The target is a pentapeptide repeat-containing protein from the Bacillus cereus group.

Target sequence: MNENDRIRVMEILNQSQYNDEIIDGLDMSNLDLTFSDLSEGIMAKQVHLRASSLMRASFFDCDFEFADFRSCNLEEIHIADCRFGEANFSKANMKYAKINISSCFETCFDEVDFSYGELVGTVLNDVNIK

Starting antibody Fv, each chain numbered sequentially: VH: EVQLVQSGAEVKKPGSSVKVSCKASGYTFTDYFLNWVRQAPGQGLEWMGEISPERGAAFYAQKFQGRVTITADKSTSTAYMELSSLRSEDTAVYYCARILPVLFGPDGLDYWGQGTTVTVSS VL: DIQMTQSPSSLSASVGDRVTITCRISENIYNYLAWYQQKPGKAPKLLIYAADSLEDGVPSRFSGSGSGTDFTLTISSLQPEDFATYYCQHDFGFEWTFGQGTKLEIK

Computed backbone of the complex, before any changes:
Amino acid sequence: MNENDRIRVMEILNQSQYNDEIIDGLDMSNLDLTFSDLSEGIMAKQVHLRASSLMRASFFDCDFEFADFRSCNLEEIHIADCRFGEANFSKANMKYAKINISSCFETCFDEVDFSYGELVGTVLNDVNIK
Amino acid sequence: EVQLVQSGAEVKKPGSSVKVSCKASGYTFTDYFLNWVRQAPGQGLEWMGEISPERGAAFYAQKFQGRVTITADKSTSTAYMELSSLRSEDTAVYYCARILPVLFGPDGLDYWGQGTTVTVSS
Amino acid sequence: DIQMTQSPSSLSASVGDRVTITCRISENIYNYLAWYQQKPGKAPKLLIYAADSLEDGVPSRFSGSGSGTDFTLTISSLQPEDFATYYCQHDFGFEWTFGQGTKLEIK
């Protein structure tokens, strides 16, 4: 995606924080979204994030069911109270990632780098890890 | 103008490999994913995978995982798809296509290469 | 898994006819459906994105409608150049999915 697409995505993300909007299916792939913040019950099912950077982003109380995080840079991301049912994090960089008080049901973490990561209070059911 | 120009037709034996090239021009190569889609004679369209040329990250359809390798060379604005362990059912026209990102909607494939016919026969 | 069914598989029609092709999805995909046209020996051409948005250069006789699980491509007055195969497509999940295609033939 180009710089105009990044600007439009950032505007959508900023507005959704205030309006409890549904961003299900939003294409945010191949973008630099460093320091992005999502909170307060945002519905983000099936969002496309593959090959994006979410370094130092913060997500709180969001639904990411079926979301595509493959090959993302999630280094130093702070995540709490999020749902990742059937989401795919394969090959993501999750160094220093904090994923707390969250649920991961049938979530794929194949080939993830989770060095120095944290999973306080996070439920992991039927996840794939290789 | 945007163009995707593919390498020429190939005839291959079962068990061999084929590597199809797709040279892009008329746009910034690294701004867009590039996809590979094939079509067997008289059949529908089948997605094989995609690549981010900027990141070098490739993503594959489950059906082709382990047999397909998609790569990109930024310096020549060229993507490659290599399919190994060829079988007769791999006889098809292979297309590269550029993603048009759509914020709320499926990403479209707005520009397609002319197609490369690969025939797998003894 | 998200299932996609395109119908009919083939259709015969005359120039000037109104033609309707449908695509059904097993889960809600909102308006996240695209339509393509493919003529023999040619690459597919994007017609409709986001269920009802016409791609640049596509004649206004083509229209898309629907949302959620049921989508329709309509050609309001069929022209000779419209005899082709039509595909729907979505990208929900981790793979791109095309419908099986609808071959539109001259009657």

All structures and outcomes here are computed predictions, with no experimental confirmation.

## Round 1

What happens with VH Tyr32 to Asn, Phe33 to Trp, Pro101 to Leu and Asp107 to Asn?

Result: Predicted binding is greatly reduced, and the starting design remains the incumbent. There, VH Phe33 rests against target Ser29, Asn30, Arg50 and Ala51, and VH Pro101 against target Met1. Larger side chains may crowd this area, but the variant has no reliable modelled position to confirm that.

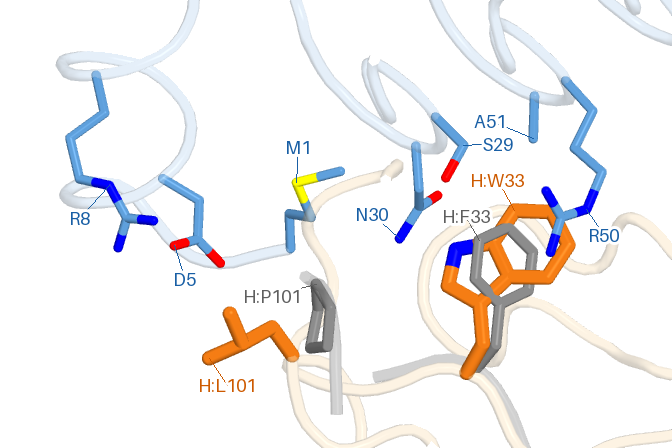
VH Phe33 to Trp and Pro101 to Leu, overlaid on the earlier pose near target Met1 and Asn30, with old side chains gray, new ones orange and target residues blue. These views use one predicted model apiece and draw its polar contacts as dashes; a bond that most other predictions lack is treated as absent in the text.

## Round 2

How do VH Arg55 to Lys and VL Tyr32 to Trp fare?

Result: Predicted binding is essentially unchanged, so the incumbent stays. VH Lys55 keeps the hydrogen bond to the backbone of target Ala51 and adds a salt bridge to target Asp32. VL Trp32 lies against target Asp24, Gly25 and Gln46 but loses tyrosine's bond to the Asp24 backbone. Gains and losses may cancel.

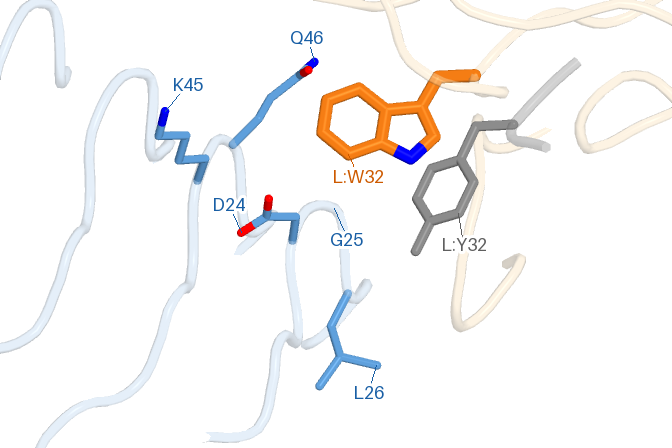
VL Tyr32 to Trp, beside target Asp24, Gly25 and Gln46.

## Round 3

What follows from VH Glu50 to Asp, Val102 to His and Leu103 to Lys, with VL Phe94 to Lys?

Result: Predicted affinity falls sharply. In the incumbent, VH Glu50 forms a salt bridge with target Arg50, and VH Leu103 contacts target Arg8 and Leu26. The variant cannot be placed reliably, but the shorter Asp may miss its partner, and Lys103 may be repelled by Arg8.

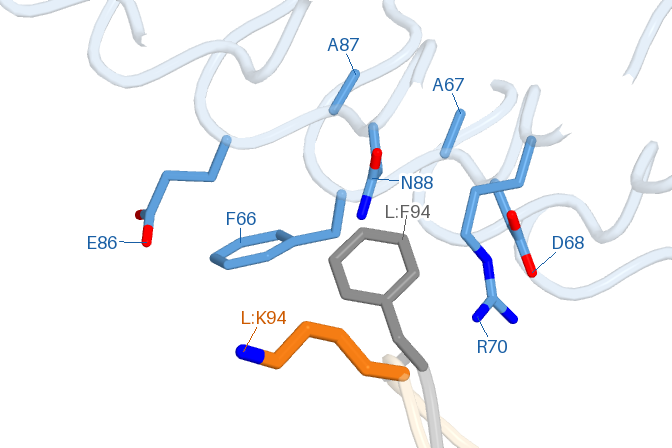
VL Phe94 to Lys, overlaid on the earlier pose near target Asp68 and Arg70.

## Round 4

What do VH Leu100 to Arg and Pro101 to Arg do?

Result: Predicted binding is greatly improved, and this design becomes the incumbent. Where VH Pro101 met only target Met1, Arg101 forms salt bridges with target Asp5 and Asp27, hydrogen-bonds to the backbone of Asp27 and Ser29, and leans on Leu31. VH position 100 makes no consistent contact before or after, so the long, positive side chain at 101 probably drives the gain, though it is not tested alone. Elsewhere, VH Asp31 rearranges its bonds at target Met1 and Asn2, and VL Tyr30 loses its bond to target Asp24.

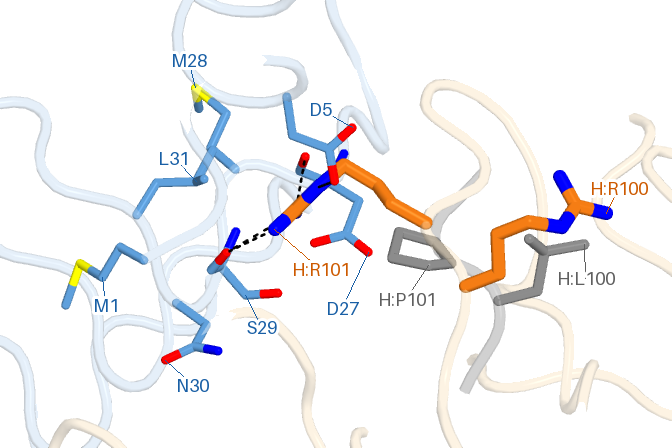
VH Pro101 to Arg and Leu100 to Arg, with target Asp5, Asp27 and Ser29.

## Round 5

What about VH Asp31 to Ser, Ser52 to Asp and Phe104 to Leu, with VL Tyr32 to Arg?

Result: The variant is expected to be a much weaker binder and is dropped. In the incumbent, VH Phe104 covers the hydrophobic target residues Ile12, Ile23 and Leu26, and the other three positions all make hydrogen bonds. Leucine may cover that patch less fully, but without a dependable structure the cause stays open.

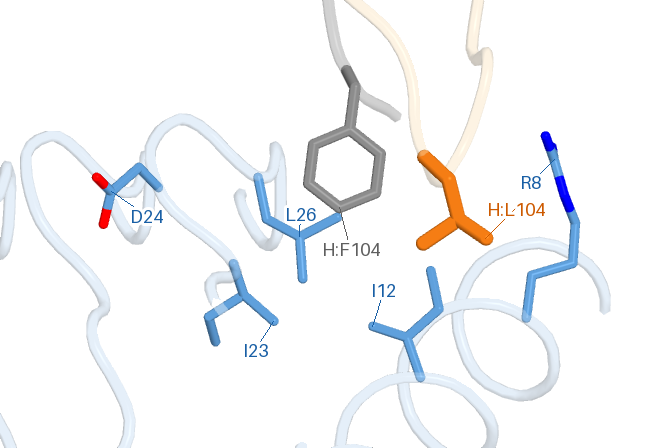
VH Phe104 to Leu, overlaid on the earlier pose near target Ile12, Ile23 and Leu26.

## Round 6

How do VH Arg101 to His and Asp107 to Val fare?

Result: Predicted affinity falls steeply, and no trustworthy complex emerges. Valine removes a negative charge near target Asp27, which might ease repulsion. Histidine, however, is shorter than arginine and mostly neutral, so it probably cannot bridge target Asp5 and Asp27.

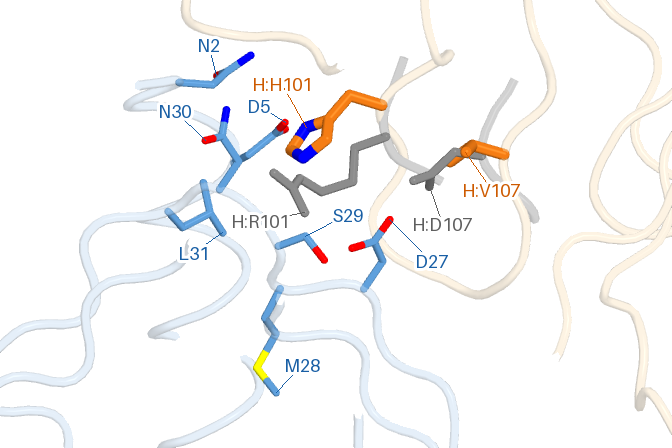
VH Arg101 to His and Asp107 to Val, with target Asp5 and Asp27.

## Round 7

What happens with VL Phe92 to Ile and Phe94 to Tyr?

Result: Predicted binding is about the same, and neither replacement is kept. VL Ile92 gives up the contact with target Gln46. VL Tyr94, with its added hydroxyl, hydrogen-bonds to the backbone of target Phe66 and Ala67, which may compensate.

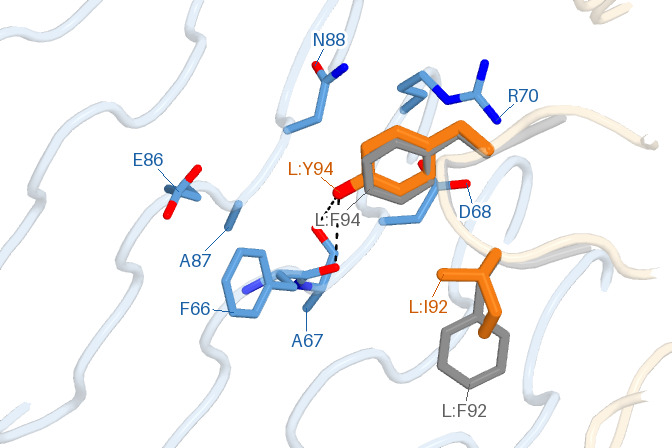
VL Phe94 to Tyr and Phe92 to Ile, with target Phe66, Ala67 and Asp68.

## Round 8

What do VH Phe33 to Glu and Phe104 to Val do?

Result: This design is predicted to bind far worse. It loses the ring beside target Asn30 and Arg50 and the ring on target Ile12, Ile23 and Leu26. Lost hydrophobic packing is a plausible cause, although the new contacts are uncertain.

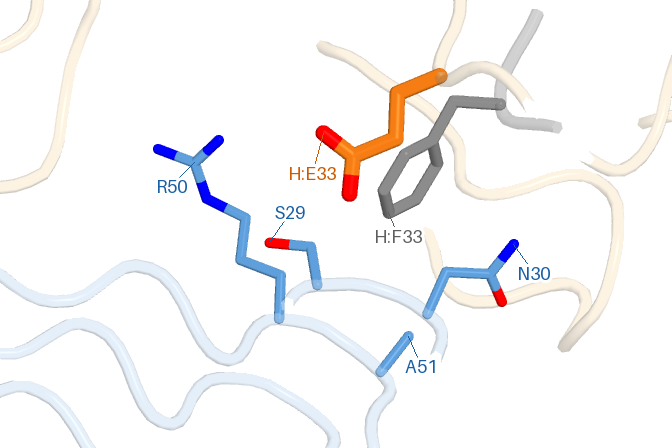
VH Phe33 to Glu, beside target Asn30 and Arg50.

## Round 9

What follows from VH Asp31 to His and VL Phe94 to Leu?

Result: Predicted binding is strongly reduced, leaving no credible placement. In the incumbent, VH Asp31 hydrogen-bonds to the backbone of target Met1 and Asn2, and VL Phe94 contacts target Ala67 and Asp68. Histidine may disrupt those bonds, but the two effects are not separated.

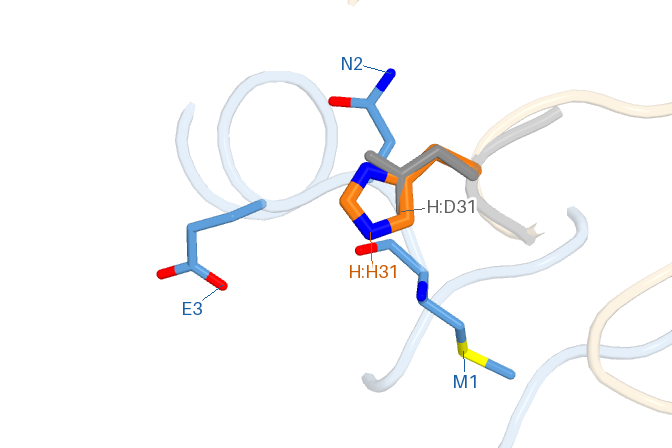
VH Asp31 to His, overlaid on the earlier pose near target Met1 and Asn2.

## Round 10

What about VH Asp31 to Pro, Phe33 to Tyr and Val102 to Ile, with VL Phe94 to Gly?

Result: A much weaker binder is expected. Proline could disturb the hydrogen bonds to target Met1 and Asn2, and glycine leaves no side chain to meet target Ala67 and Asp68. The modelled complex is too uncertain to check either idea.

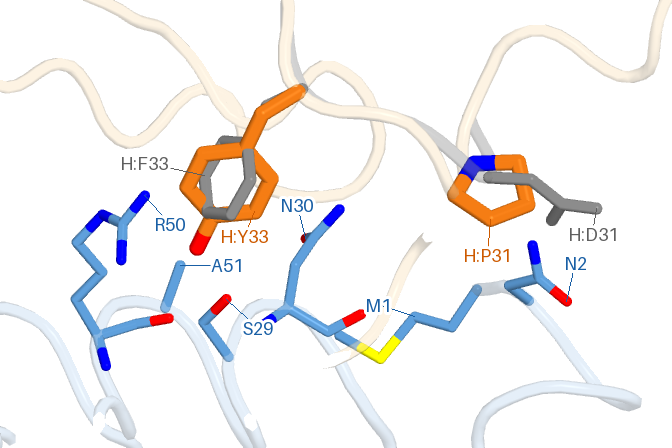
VH Phe33 to Tyr and Asp31 to Pro, overlaid on the earlier pose near target Met1, Asn30 and Arg50.

## Round 11

How do VH Ala58 to Thr and Arg101 to Pro fare?

Result: Predicted affinity falls a long way, and the bound arrangement becomes uncertain. VH Ala58 has no consistent target contact, whereas restoring proline removes the charge that pairs with target Asp5 and Asp27. VH Arg100 is still present, which suggests it cannot substitute for Arg101.

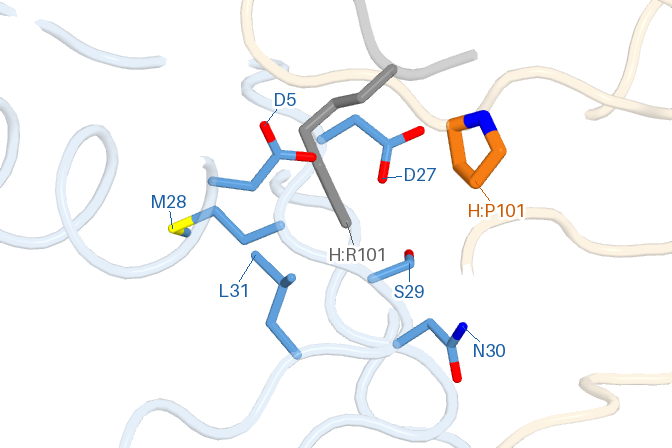
VH Arg101 to Pro, with target Asp5, Asp27 and Ser29.

## Round 12

What happens with VH Phe33 to Leu and VL Phe92 to Ile?

Result: Predicted binding is roughly unchanged, and the incumbent stands. VH Leu33 retains only the contact with target Asn30, and VL Ile92 just grazes target Gln46. Neither ring seems essential when a hydrophobic side chain takes its place.

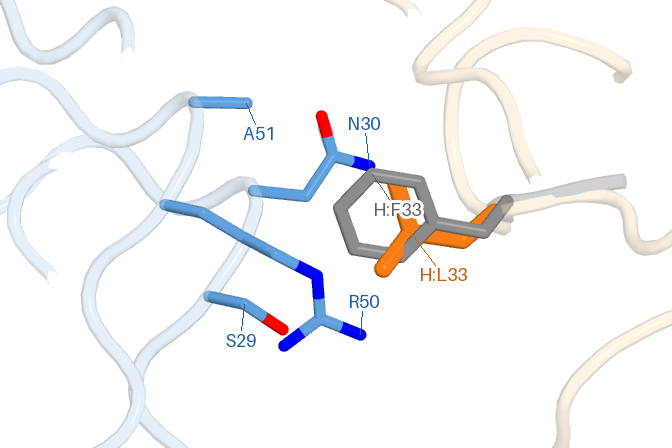
VH Phe33 to Leu, beside target Ser29, Asn30, Arg50 and Ala51.

## Round 13

What do VH Thr30 to Leu and Asp107 to Ile do?

Result: The variant is predicted to bind much worse and cannot be positioned with confidence. In the incumbent, VH Thr30 only brushes target Met1 and Asn30, and VH Asp107 sits near the like charge of target Asp27. These contacts do not explain the loss.

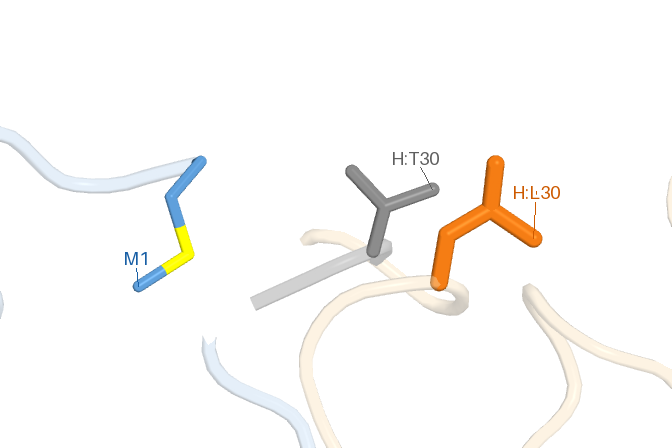
VH Thr30 to Leu, beside target Met1.

## Round 14

What about VH Ile99 to Thr, with VL Tyr30 to Asn, Tyr32 to Thr and Phe94 to Leu?

Result: Predicted affinity rises, and all four replacements enter the incumbent. VL Leu94 contacts target Asp68 and Arg70, where phenylalanine met Ala67 and Asp68. VL Thr32 gives up hydrogen bonds to the backbone of target Asp24 and Gly25, and the other two positions make no lasting contact before or after. The contacts offer no clear reason for the gain, though the outcome points to VH His31 as the likelier problem in round 9.

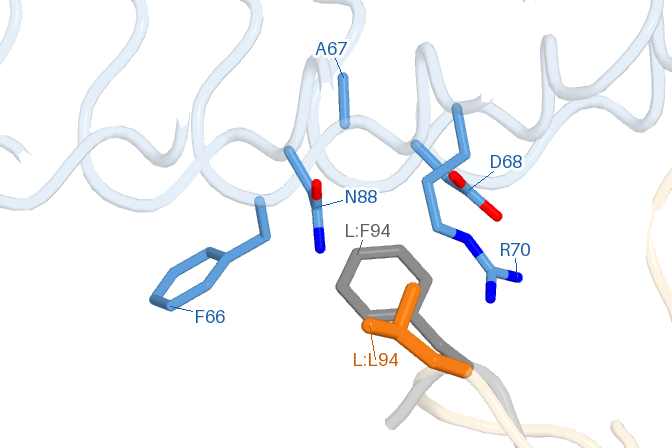
VL Phe94 to Leu, with target Ala67, Asp68 and Arg70.

## Round 15

What follows from VH Ser52 to Asp and VL Leu94 to Phe?

Result: Predicted binding is heavily reduced, with no reliable complex. VH Ser52 hydrogen-bonds to target Asn30 in the incumbent, and a larger, charged aspartate may fit poorly there. Earlier incumbents tolerate VL Phe94 beside target Asp68, so suspicion falls mainly on VH Asp52.

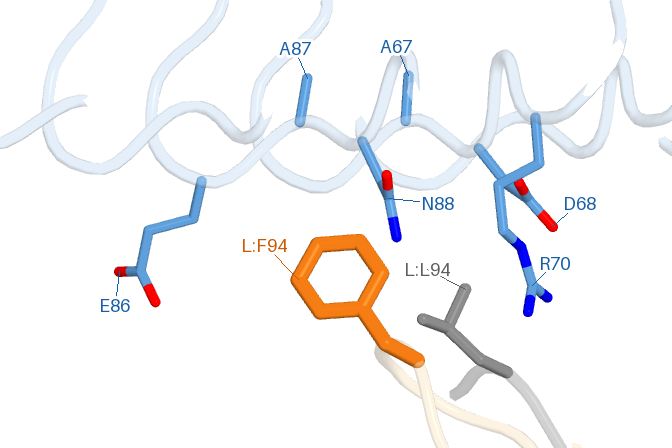
VL Leu94 to Phe, with target Asp68, Arg70 and Asn88.

## Round 16

How do VH Tyr32 to Thr, Ser52 to Asp, Glu54 to Met and Arg101 to Asn fare?

Result: This design is expected to be a far weaker binder. Its contacts are unresolved, but neutral VH Asn101 cannot form salt bridges with target Asp5 and Asp27. The bond from VH Ser52 to target Asn30 and the contact of VH Glu54 with target Met1 may also suffer.

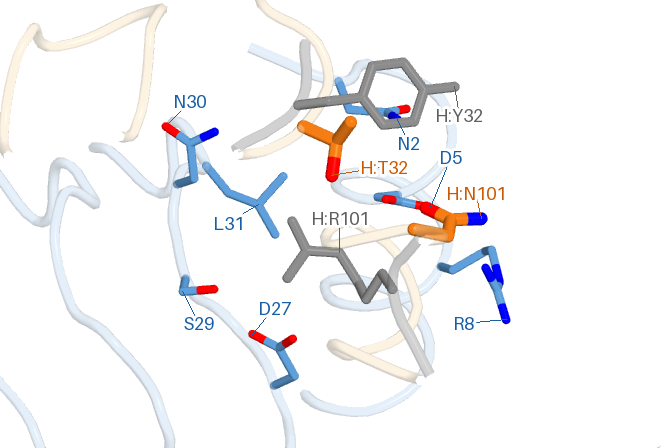
VH Arg101 to Asn and Tyr32 to Thr, overlaid on the earlier pose near target Asn2, Asp5 and Asp27.

## Round 17

What happens with VH Phe59 to Tyr and Arg101 to Asn?

Result: Predicted affinity falls sharply, and no dependable placement emerges. Tyrosine preserves the ring that lies against target Arg50, Ala51, Arg70 and Ser71, so losing the salt bridges of VH Arg101 is the likelier cause. An effect of the added hydroxyl cannot be excluded.

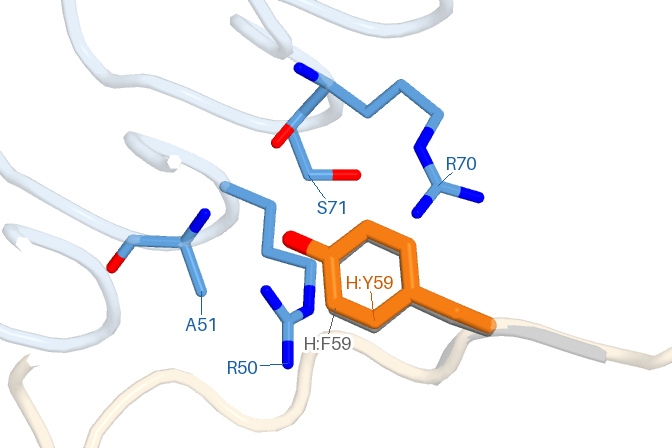
VH Phe59 to Tyr, overlaid on the earlier pose near target Arg50, Arg70 and Ser71.

## The final design

The round 14 design is best overall and is predicted to bind far better than the start. It carries VH Ile99 to Thr, Leu100 to Arg and Pro101 to Arg, with VL Tyr30 to Asn, Tyr32 to Thr and Phe94 to Leu.

Final sequence: VH: EVQLVQSGAEVKKPGSSVKVSCKASGYTFTDYFLNWVRQAPGQGLEWMGEISPERGAAFYAQKFQGRVTITADKSTSTAYMELSSLRSEDTAVYYCARTRRVLFGPDGLDYWGQGTTVTVSS VL: DIQMTQSPSSLSASVGDRVTITCRISENINNTLAWYQQKPGKAPKLLIYAADSLEDGVPSRFSGSGSGTDFTLTISSLQPEDFATYYCQHDFGLEWTFGQGTKLEIK

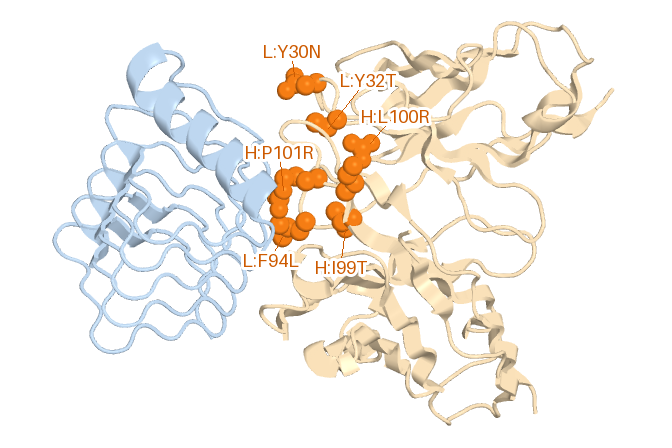
The whole final complex, with the target pale blue, the binder pale orange and side chains that differ from the start as orange spheres.

## What the target wants

The predictions favor an interface carried mainly by VH. The clearest preference is for arginine at VH 101, whose length and charge suit target Asp5 and Asp27. Nearby, hydrophobic VH Leu103 and Phe104 cover the patch around target Leu26. The best design also keeps VH Asp31 at the target's N-terminus, acidic VH Glu50 opposite target Arg50, small polar VH Ser52 at target Asn30, and aromatic VH Phe59 against target Arg50 and Arg70.

There is more latitude elsewhere. In the combinations tried, VH 33 accepts Leu, VH 55 Lys, VL 32 Trp or Thr, VL 92 Ile, and VL 94 Tyr or Leu.

The predictions disfavor designs that replace VH Arg101 or Asp31, shrink VH Phe104, or put Asp at VH 52. Every variant lacking VH Asp107 also fares poorly, despite that residue's apparent charge conflict. Because replacements always come in groups, each of these preferences remains an inference.